The target is an ankyrin repeat domain-containing protein from Acinetobacter: MHDASAHGRPILLEYLVNKGADINERGGVLGGNALNEAVKNQHIDIINYLLDLNIEMIIEEPEYNPLFTAIYVGNLTIVKILIFRGIDYKISYTGDYMNNMDAEAFALERREKQIASYLNSLKHKD

The starting design is an 86-residue minibinder: SPGESEEEIEEKILELLKDYLDALEKDDEDADEKGEKVREKLDEYPDKRFKGAFLYFLKAFARQQGNKKLYEFAEKVIEEYKKKNQ

Computed backbone of the complex, before any changes:
């Protein structure tokens, strides 16, 4: 086993941040922020780098919520990272195709049984 | 180019990006050519998932700086990336 910290070195991103890029800027074409894109692409080293910079974890819209994106791509590791970093996993959404849908319900709809079980376990630790 | 490590490619992209940004700031007539060099080297980057995150950051940076040419460059490359992934 070799040093996993050598993966995904974000030298290009670090340069732009040092030049004053606002990491919380939401993209026009993509609609979300860099964290959403990194989660969509499942690039864990970039995700951790952005979270270390205190990038916003968008929770206002489910389509840009990185936890819902992690569930959509089916990556339990990323789900755990986001929750350990403090994302509100109890937020629920209601809209044309969602009725009081929180992350666990979304995971069940996506048939992500491991993710749903993990999220359920968090709710019952109180 | 063949035989380059991911780290060597990223370092070259950074070098080219710095040249491009400097040319844009000075309004040099060869800025478009330098931008093309960035795009060409970025195409060689093996982790395509990183490319999306980088281009998103570059676009956001361009918007913040009021740099229309850089913004249009980033949009163009994002559109090319999307077409290749269809």
């Amino acid at each position: 086993m070799h040093d996993a910290s050598a993966h995904g070195r974000p030298i290009l991103l670090e340069y732009l941040v040092n030049k004053g890029a606002d990491i919380n800027e939401r993209g026009g074409v993509l609609g979300g922020n860099a964290l959403n894109e990194a989660v969509k692409n499942q690039h864990i080293d970039i995700i951790n780098y952005l979270l270390d910079l205190n990038i916003e974890m968008i929770i206002e819209e489910p389509e840009y919520n990185p936890l819902f994106t992690a569930i959509y791509v089916g990556n339990l590791t990323i789900v755990k990272i986001l929750i350990f970093r403090g994302i509100d996993y109890k937020i629920s959404y209601t809209g044309d195709y969602m009725n009081n849908m929180d992350a666990e319900a979304f995971a069940l709809e996506r048939r992500e049984k491991q993710i749903a079980s993990y999220l359920n376990s968090l709710k019952h630790k109180d | 180019s063949p035989g380059e490590s991911e780290e060597e490619i990223e370092e070259k992209i950074l070098e080219l990006l710095k040249d491009y940004l400097d040319a844009l700031e000075k309004d040099d007539e060869d800025a478009d050519e330098k931008g093309e060099k960035v795009r060409e080297k970025l195409d060689e980057y093996p982790d395509k998932r990183f490319k999306g995150a980088f281009l998103y950051f570059l676009k956001a940076f361009a918007r913040q700086q009021g740099n229309k040419k850089l913004y249009e460059f980033a949009e163009k490359v994002i559109e090319e990336y999307k077409k290749k992934n269809q």

The site centres on a hydrophobic, helical patch of the target that includes Ile11, Leu12, Leu13, Tyr15 and Leu16. The binder's first helix lies against target Ile11, Leu12 and Tyr15. Its third helix lays Phe50, Phe54, Phe57, Leu58 and Phe61 across the patch and its surroundings, while binder Arg63 forms a salt bridge with Glu25 in a target loop.

Nothing here is measured in a lab: the structures are predicted, and each effect is judged from the computed interface. Every candidate mutates the running best, which is the starting binder until something improves on it.

The first candidate carries p.Asp47Gln, in a binder loop where the aspartate has no stable contact with the target. The mutation is predicted to be harmless. Glutamine finds no partner either, which probably explains the lack of change, and Asp47 stays.

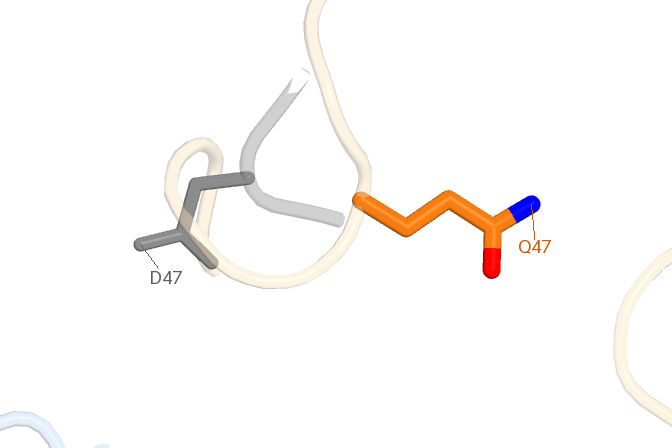
Close-up of p.Asp47Gln with the old binder laid onto the new pose, the old side chain gray and the new one orange; target residues, blue in other close-ups, are too distant to be drawn. Only one of the repeated predictions is pictured each time, with dashes for its possible hydrogen bonds; the text counts only contacts that most of the models share.

Next, p.Phe61Lys replaces a third-helix ring that rests on target Leu16, Lys19 and Ala21. This is predicted to be very harmful, and the model can no longer place the binder with confidence. Lysine probably covers Leu16 poorly while bringing a positive charge close to target Lys19.

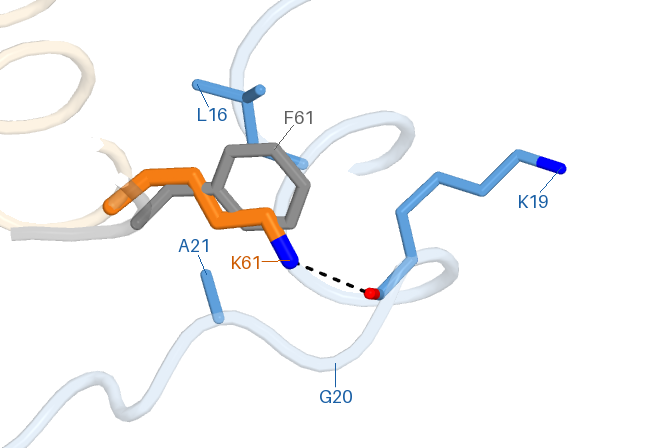
The p.Phe61Lys site with target Leu16, Lys19, Gly20 and Ala21.

Candidate 3 combines p.Leu21Pro, p.Ala53Leu and p.Phe57Asn. Binder Leu21 touches target Tyr15, Ala53 grazes target Leu13 and Ile46, and Phe57 sits among target Leu13, Val17, Ile23, Ala34 and Leu50. The combination is far less likely to bind, by the model, and yields no reliable arrangement. Proline may disrupt the first helix, and asparagine may be too polar for its surroundings, but the effects cannot be separated.

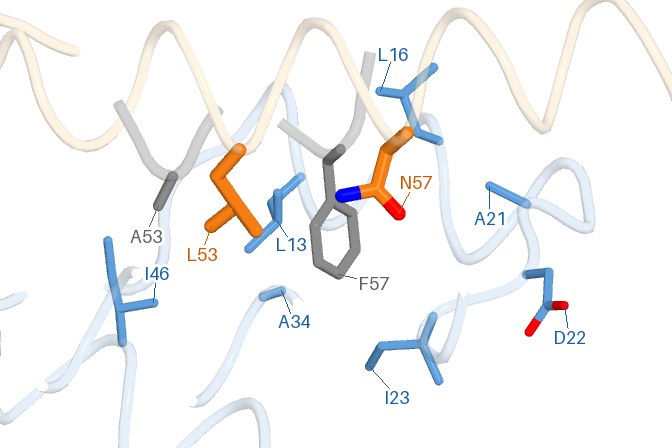
Mutations p.Phe57Asn and p.Ala53Leu near target Leu13, Leu16, Ile23, Ala34 and Ile46.

On its own, p.Phe57Val removes that same ring from among target Leu13, Val17, Ile23, Ala34 and Leu50. It is expected to help, and the candidate becomes the running best. Valine meets target Leu13, Leu16 and Ile23. A smaller hydrophobic side chain may let the helix sit more comfortably, even though its reach is shorter.

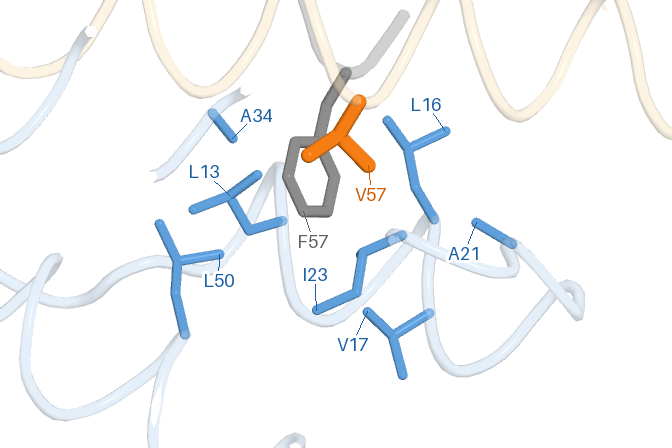
The p.Phe57Val site among target Leu13, Leu16, Val17, Ile23, Ala34 and Leu50.

Candidate 5 pairs p.Arg49Lys with p.Val57Leu. The arginine, early in the third helix, leans on target Asn41 and His43, and the valine on target Leu13, Leu16 and Ile23. The pair is predicted to be harmless but brings no gain, so it is not kept. Lys49 hydrogen-bonds through its backbone to target His43, and Leu57 adds target Ala21 to valine's partners. Both swaps preserve the local chemistry, which may be why little changes.

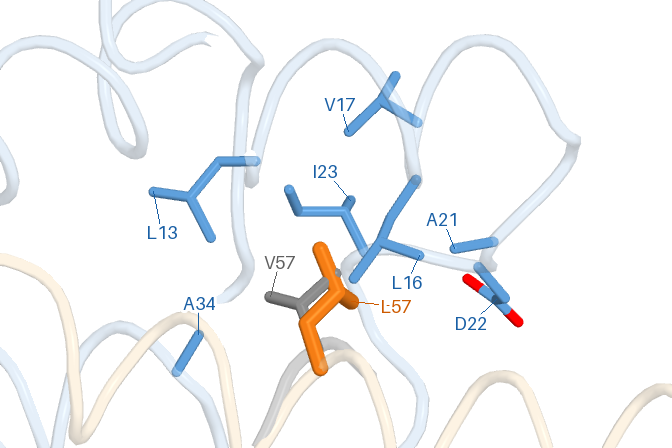
A view of p.Val57Leu with target Leu13, Leu16, Ala21 and Ile23.

Further along that helix come p.Phe61Ile and p.Arg63Thr. In the running best, Phe61 covers target Leu16, Lys19 and Ala21, and Arg63 lies against target Gly27. Together the mutations are expected to hurt. The binder shifts, Ile61 retains only target Leu16, and Thr63 has no lasting partner. Lost reach at either position could be responsible.

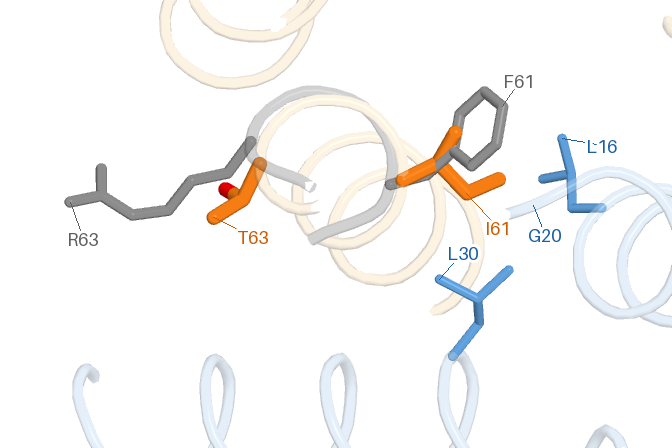
Mutations p.Phe61Ile and p.Arg63Thr, with the old binder laid onto the new pose, beside target Leu16, Gly20 and Leu30.

Candidate 7 brings p.Ala53Ile, p.Tyr56Phe and p.Ala60Gly, all in the third helix. Ala53 only brushes target Leu13, Ala34, Glu37 and Ile46; Tyr56 lies on target Gly32, Asn33, Ala34 and Glu37; Ala60 skims target Asp22 and Glu25. The set is predicted to be very helpful, and all three enter the running best. Ile53 nestles against target Glu37, Ala38, His43 and Ile46, Phe56 trades target Gly32 for Gly27, and Gly60 grazes target Glu25. Filling space at 53, shedding a hydroxyl at 56 and making room at 60 may each contribute.

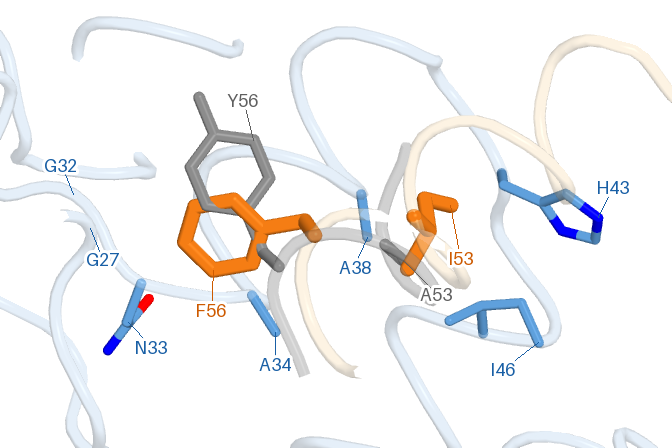
Mutations p.Tyr56Phe and p.Ala53Ile with target Gly27, Asn33, Ala34, Ala38, His43 and Ile46.

Then come p.Phe50Lys, p.Phe56Tyr and p.Val57Leu. Binder Phe50 contacts target Leu12, Leu13 and Ile46; Phe56 contacts target Gly27, Asn33, Ala34 and Glu37; Val57 contacts target Leu13 and Leu16. By the model, this candidate is much less likely to bind. Lys50 lies against target His43 and Ile46, Tyr56 just reaches target Gly28, and Leu57 meets target Leu13 and Ala34. The first helix also loses contacts with target Ile11 and Leu12. Since leucine at 57 is tolerated in candidate 5, added polarity at 50 or 56 is the likelier cause.

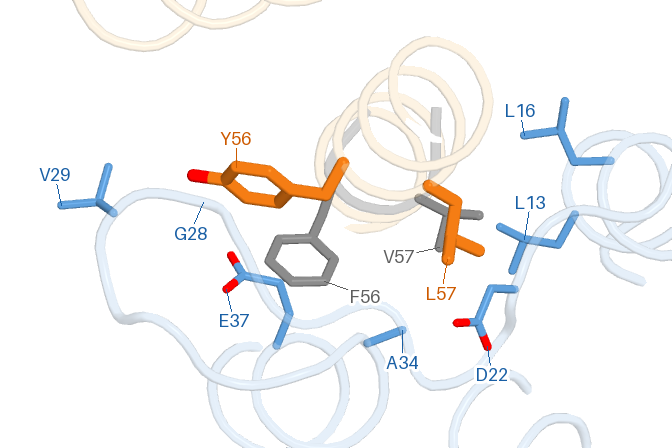
Mutations p.Phe56Tyr and p.Val57Leu near target Leu13, Leu16, Gly28, Ala34 and Glu37.

In the first helix, p.Glu10Val changes a glutamate that touches target Ile11 and Leu12 and hydrogen-bonds to the Ile11 backbone. The mutation is predicted to be harmful. Valine keeps only the contact with target Leu12. Its side chain cannot accept a hydrogen bond, a likely cost, since even hydrophobic target residues have polar backbones.

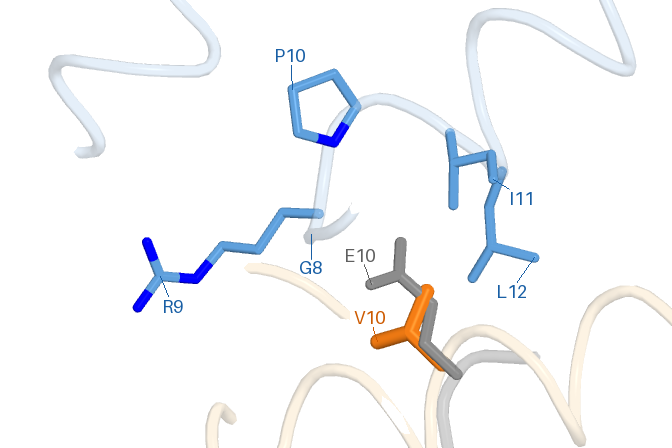
The p.Glu10Val site beside target Pro10, Ile11 and Leu12.

Candidate 10 makes p.Ile53Tyr, p.Phe56Arg and p.Arg63Thr. Ile53 sits against target Glu37, Ala38, His43 and Ile46, and Phe56 against target Gly27, Asn33, Ala34 and Glu37. Arg63 pairs with target Glu25 and bonds to the target's Arg26 backbone. The set is expected to hurt. Tyr53 hydrogen-bonds to target His43 and the Ala38 backbone, and Arg56 gains a salt bridge with target Glu37, but Thr63 is left without a partner. New polar bonds may not repay the cost of stripping water from these groups, and the lost bridge at 63 may also matter.

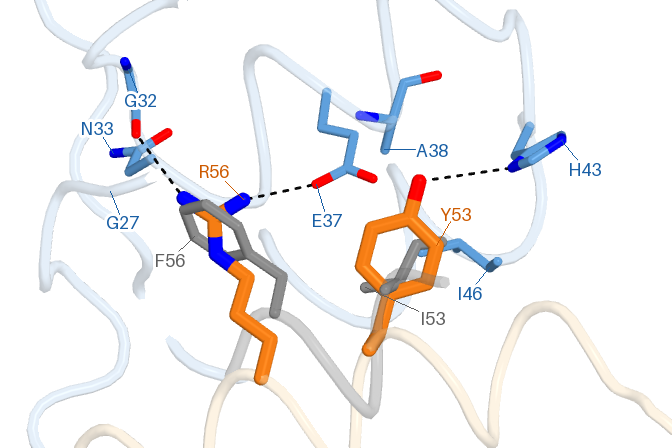
Mutations p.Ile53Tyr and p.Phe56Arg among target Gly32, Glu37, Ala38, His43 and Ile46.

With p.Lys18Ile and p.Phe50Gln, the residues replaced are a lysine on target Tyr15 and a ring on target Leu12, Leu13 and Ile46. The candidate is less likely to bind, by the model. Ile18 still touches target Tyr15, while Gln50 meets target Pro10 and Ile46 and leaves both leucines. An amide may suit this greasy spot poorly, although the change at 18 could share the blame.

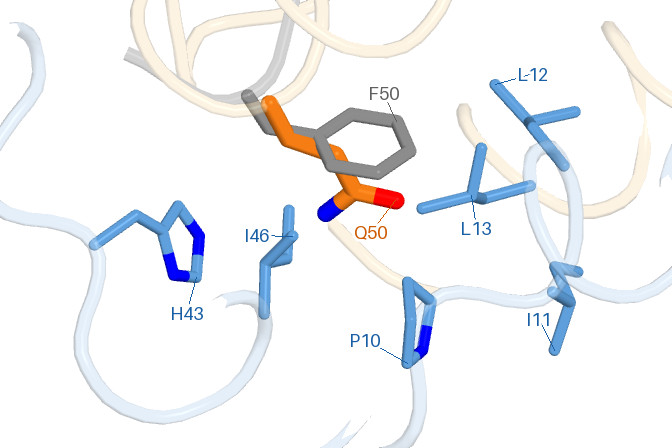
A view of p.Phe50Gln with target Pro10, Leu12, Leu13 and Ile46.

Candidate 12 joins p.Arg49Lys, p.Ile53Ala and p.Phe61Tyr. Beforehand, Arg49 bonds to the backbone of target Asn41, Ile53 contacts target Glu37, Ala38, His43 and Ile46, and Phe61 covers target Leu16 and Lys19 through Ala21. These mutations are expected to hurt badly. Lys49 stays with target Asn41 and Tyr61 keeps most of the ring's partners, but Ala53 hardly reaches the target. The space emptied at 53 is a plausible cause, though the hydroxyl at 61 may contribute.

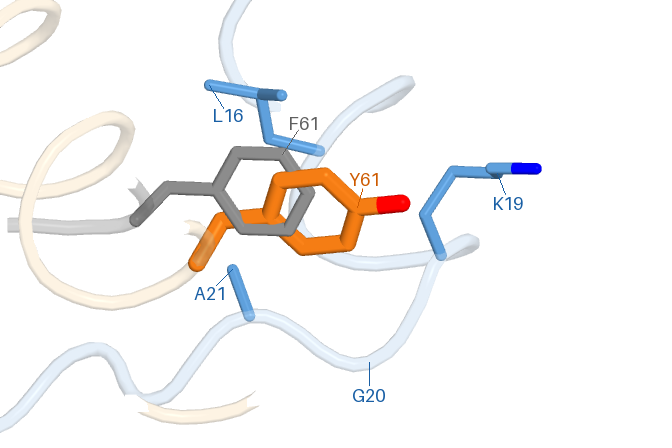
The p.Phe61Tyr site with target Leu16, Lys19, Gly20 and Ala21.

Next are p.Glu10Tyr and p.Gln64Arg. Glu10 bonds to the backbone of target Ile11, while Gln64 bonds to target Glu25 and the Asp22 backbone. The pair is predicted to be harmful. Tyr10 makes only glancing contact with target Ile11 and Leu12, and Arg64 forms a salt bridge with target Glu25. As with valine at 10, losing the backbone bond may be costly.

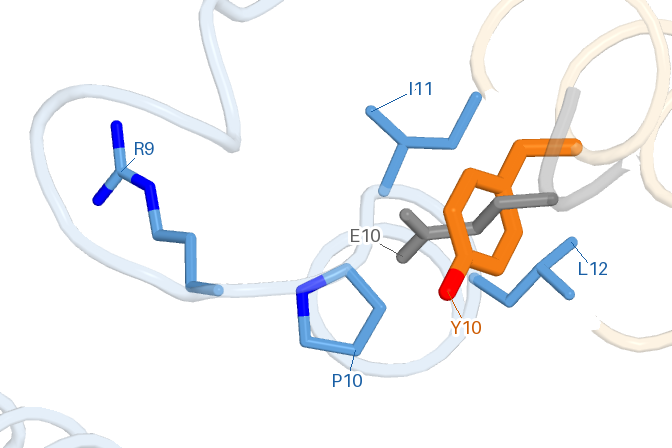
A view of p.Glu10Tyr near target Arg9, Pro10, Ile11 and Leu12.

Candidate 14 tests p.Phe50Tyr, at the ring on target Leu12, Leu13 and Ile46, with p.Leu58Ala, at a leucine on target Leu16. The combination is predicted to be harmless, and the running best is unchanged. Tyr50 keeps the ring's contacts and hydrogen-bonds to the target backbone from Pro10 to Leu12, while Ala58 scarcely meets target Leu16. A gain may offset a loss, or neither may matter much.

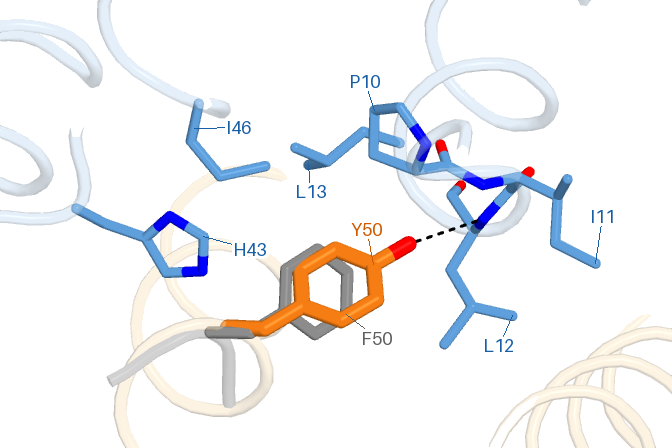
The p.Phe50Tyr site among target Pro10, Ile11, Leu12, Leu13 and Ile46.

Mutations p.Phe50Ala and p.Phe56Ile replace two rings, the first on target Leu12, Leu13 and Ile46, the second on target Gly27, Asn33, Ala34 and Glu37. This candidate is more likely to bind, by the model, and becomes the running best. Ala50 makes only faint contact, while Ile56 keeps its predecessor's partners and adds target Leu30. Binder Tyr45 now reaches target Leu12 and binder Lys59 pairs with target Glu25, although the first helix loses some contacts. A closer fit to the target loop may explain the gain, but neither mutation can be credited alone.

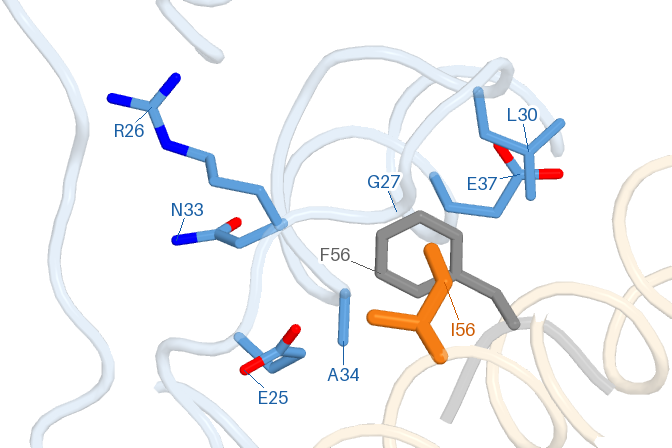
A view of p.Phe56Ile with target Glu25, Gly27, Leu30, Asn33, Ala34 and Glu37.

Candidate 16 carries p.Leu17Val, p.Tyr45Asp and p.Lys82Met. Leu17 skims target Leu16, and Tyr45 reaches from a loop to target Leu12. Lys82, in the fourth helix, touches target Val29 and Leu30 and bonds to the Val29 backbone. The set is expected to hurt. Val17 and Asp45 have no stable partners, and Met82 keeps the packing without the hydrogen bond. Losing that bond or the tyrosine's cover could account for the result.

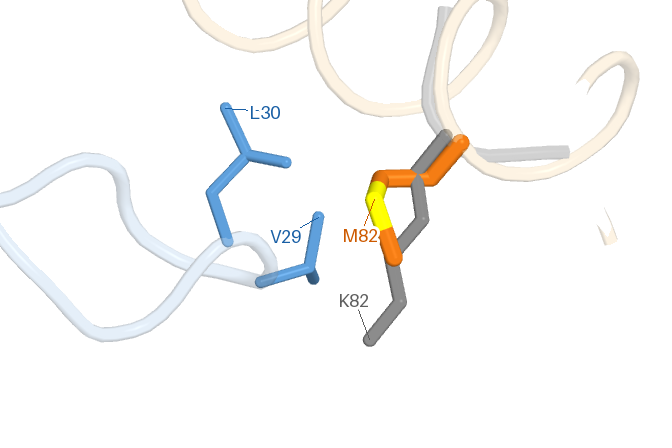
The p.Lys82Met site beside target Val29 and Leu30.

Then p.Leu14Phe and p.Gly60Lys alter a leucine on target Leu12 and Tyr15 and a glycine whose backbone bonds to that of target Asp22. They are predicted to be strongly harmful. No dependable pose emerges, so contacts cannot explain the result. The close backbone approach suggests little room for lysine at 60, though the ring at 14 might also crowd the target.

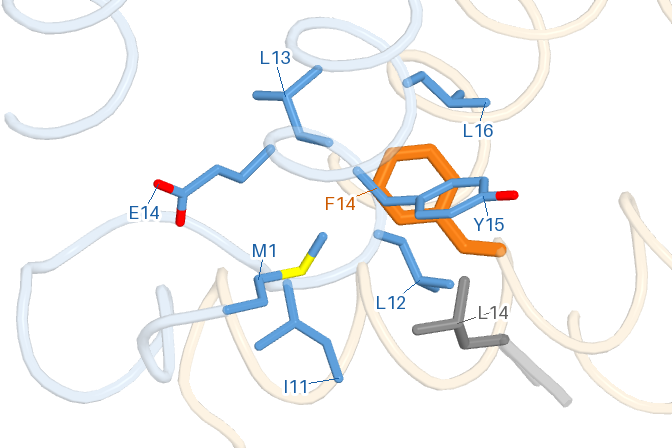
The p.Leu14Phe variant laid onto the earlier design's pose, near target Ile11, Leu12, Tyr15 and Leu16.

Candidate 18 combines p.Leu58Lys and p.Phe61Ile. Both old residues touch target Leu16, and Phe61 also meets target Lys19 and Ala21. By the model, the candidate is far less likely to bind. Lys58 only brushes target Leu16, whereas Ile61 keeps the same partners as the ring. Since alanine at 58 is tolerated in candidate 14, a charge beside the hydrophobic patch or the altered shape at 61 seems a likelier cause than the missing leucine.

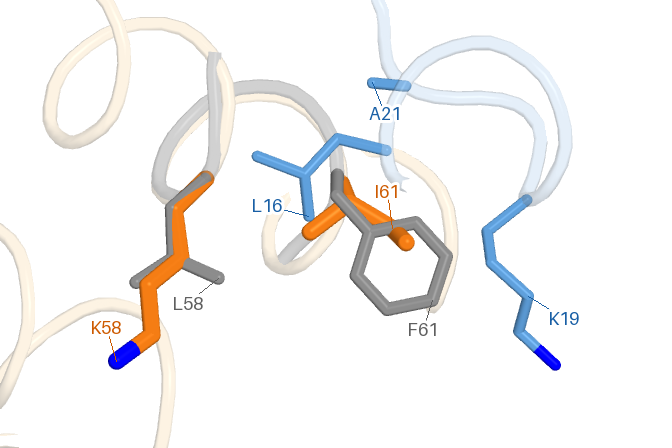
Mutations p.Phe61Ile and p.Leu58Lys with target Leu16, Lys19 and Ala21.

The single mutation p.Ile56Tyr restores the starting residue where isoleucine contacts target Gly27, Leu30, Asn33, Ala34 and Glu37. It is expected to hurt greatly. Tyrosine gains a hydrogen bond to the backbone of target Gly32 but gives up target Gly27 and Leu30, and binder Lys59 no longer lies against target Glu25. A nonpolar side chain probably fits this loop better than a hydroxyl-tipped ring.

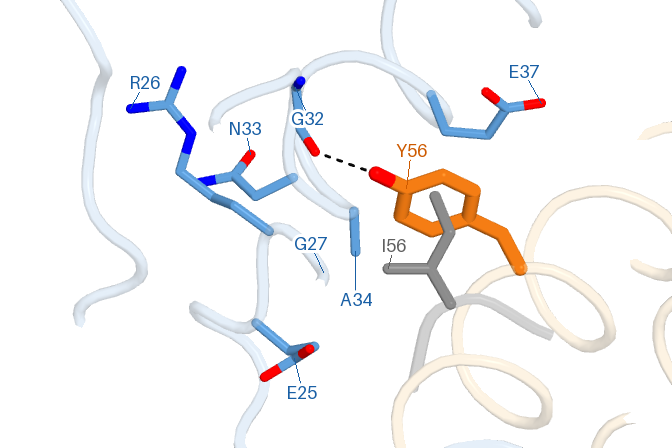
The p.Ile56Tyr site among target Glu25, Gly27, Gly32, Asn33, Ala34 and Glu37.

The overall best design is candidate 15: SPGESEEEIEEKILELLKDYLDALEKDDEDADEKGEKVREKLDEYPDKRAKGIFLIVLKGFARQQGNKKLYEFAEKVIEEYKKKNQ

It differs from the start by p.Phe50Ala, p.Ala53Ile, p.Tyr56Ile, p.Phe57Val and p.Ala60Gly, all in the third helix. By the model, it is far more likely to bind than the starting design, and its interface is predicted with confidence.

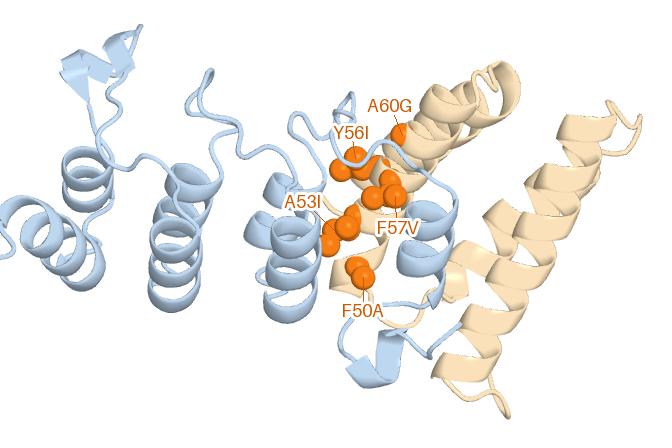
The whole final complex, with the target pale blue, the binder pale orange and the side chains that differ from the start as orange spheres.

For this target, the predictions favor a third helix with a closely fitted nonpolar face. That means isoleucine at binder position 53 against target Glu37, Ala38 and Ile46, isoleucine at 56 against the target loop around Gly27 and Leu30, valine at 57 on target Leu13 and Leu16, and phenylalanine at 61 over target Leu16, Lys19 and Ala21. Single mutations support the choices at 56, 57 and 61. The case for binder Ile53, for Gly60 beside target Asp22 and for doing without a ring at 50 rests on combined changes.

Around that face, the predictions favor keeping binder Glu10 next to target Ile11. In the modelled complex, binder Lys59 and Arg63 also pair with target Glu25, binder Tyr45 and Phe54 cover target Leu12, and binder Lys82 bonds to the backbone of target Val29, though none of these is tested alone.

The changes to avoid are lysine at binder position 61 and tyrosine at 56 and, less certainly, charged or amide side chains at 50, 57 or 58, bulk at 60 and proline within the first helix. Extra hydrogen bonds and salt bridges do not by themselves make a better design here, as several candidates gain them and are still predicted to do worse.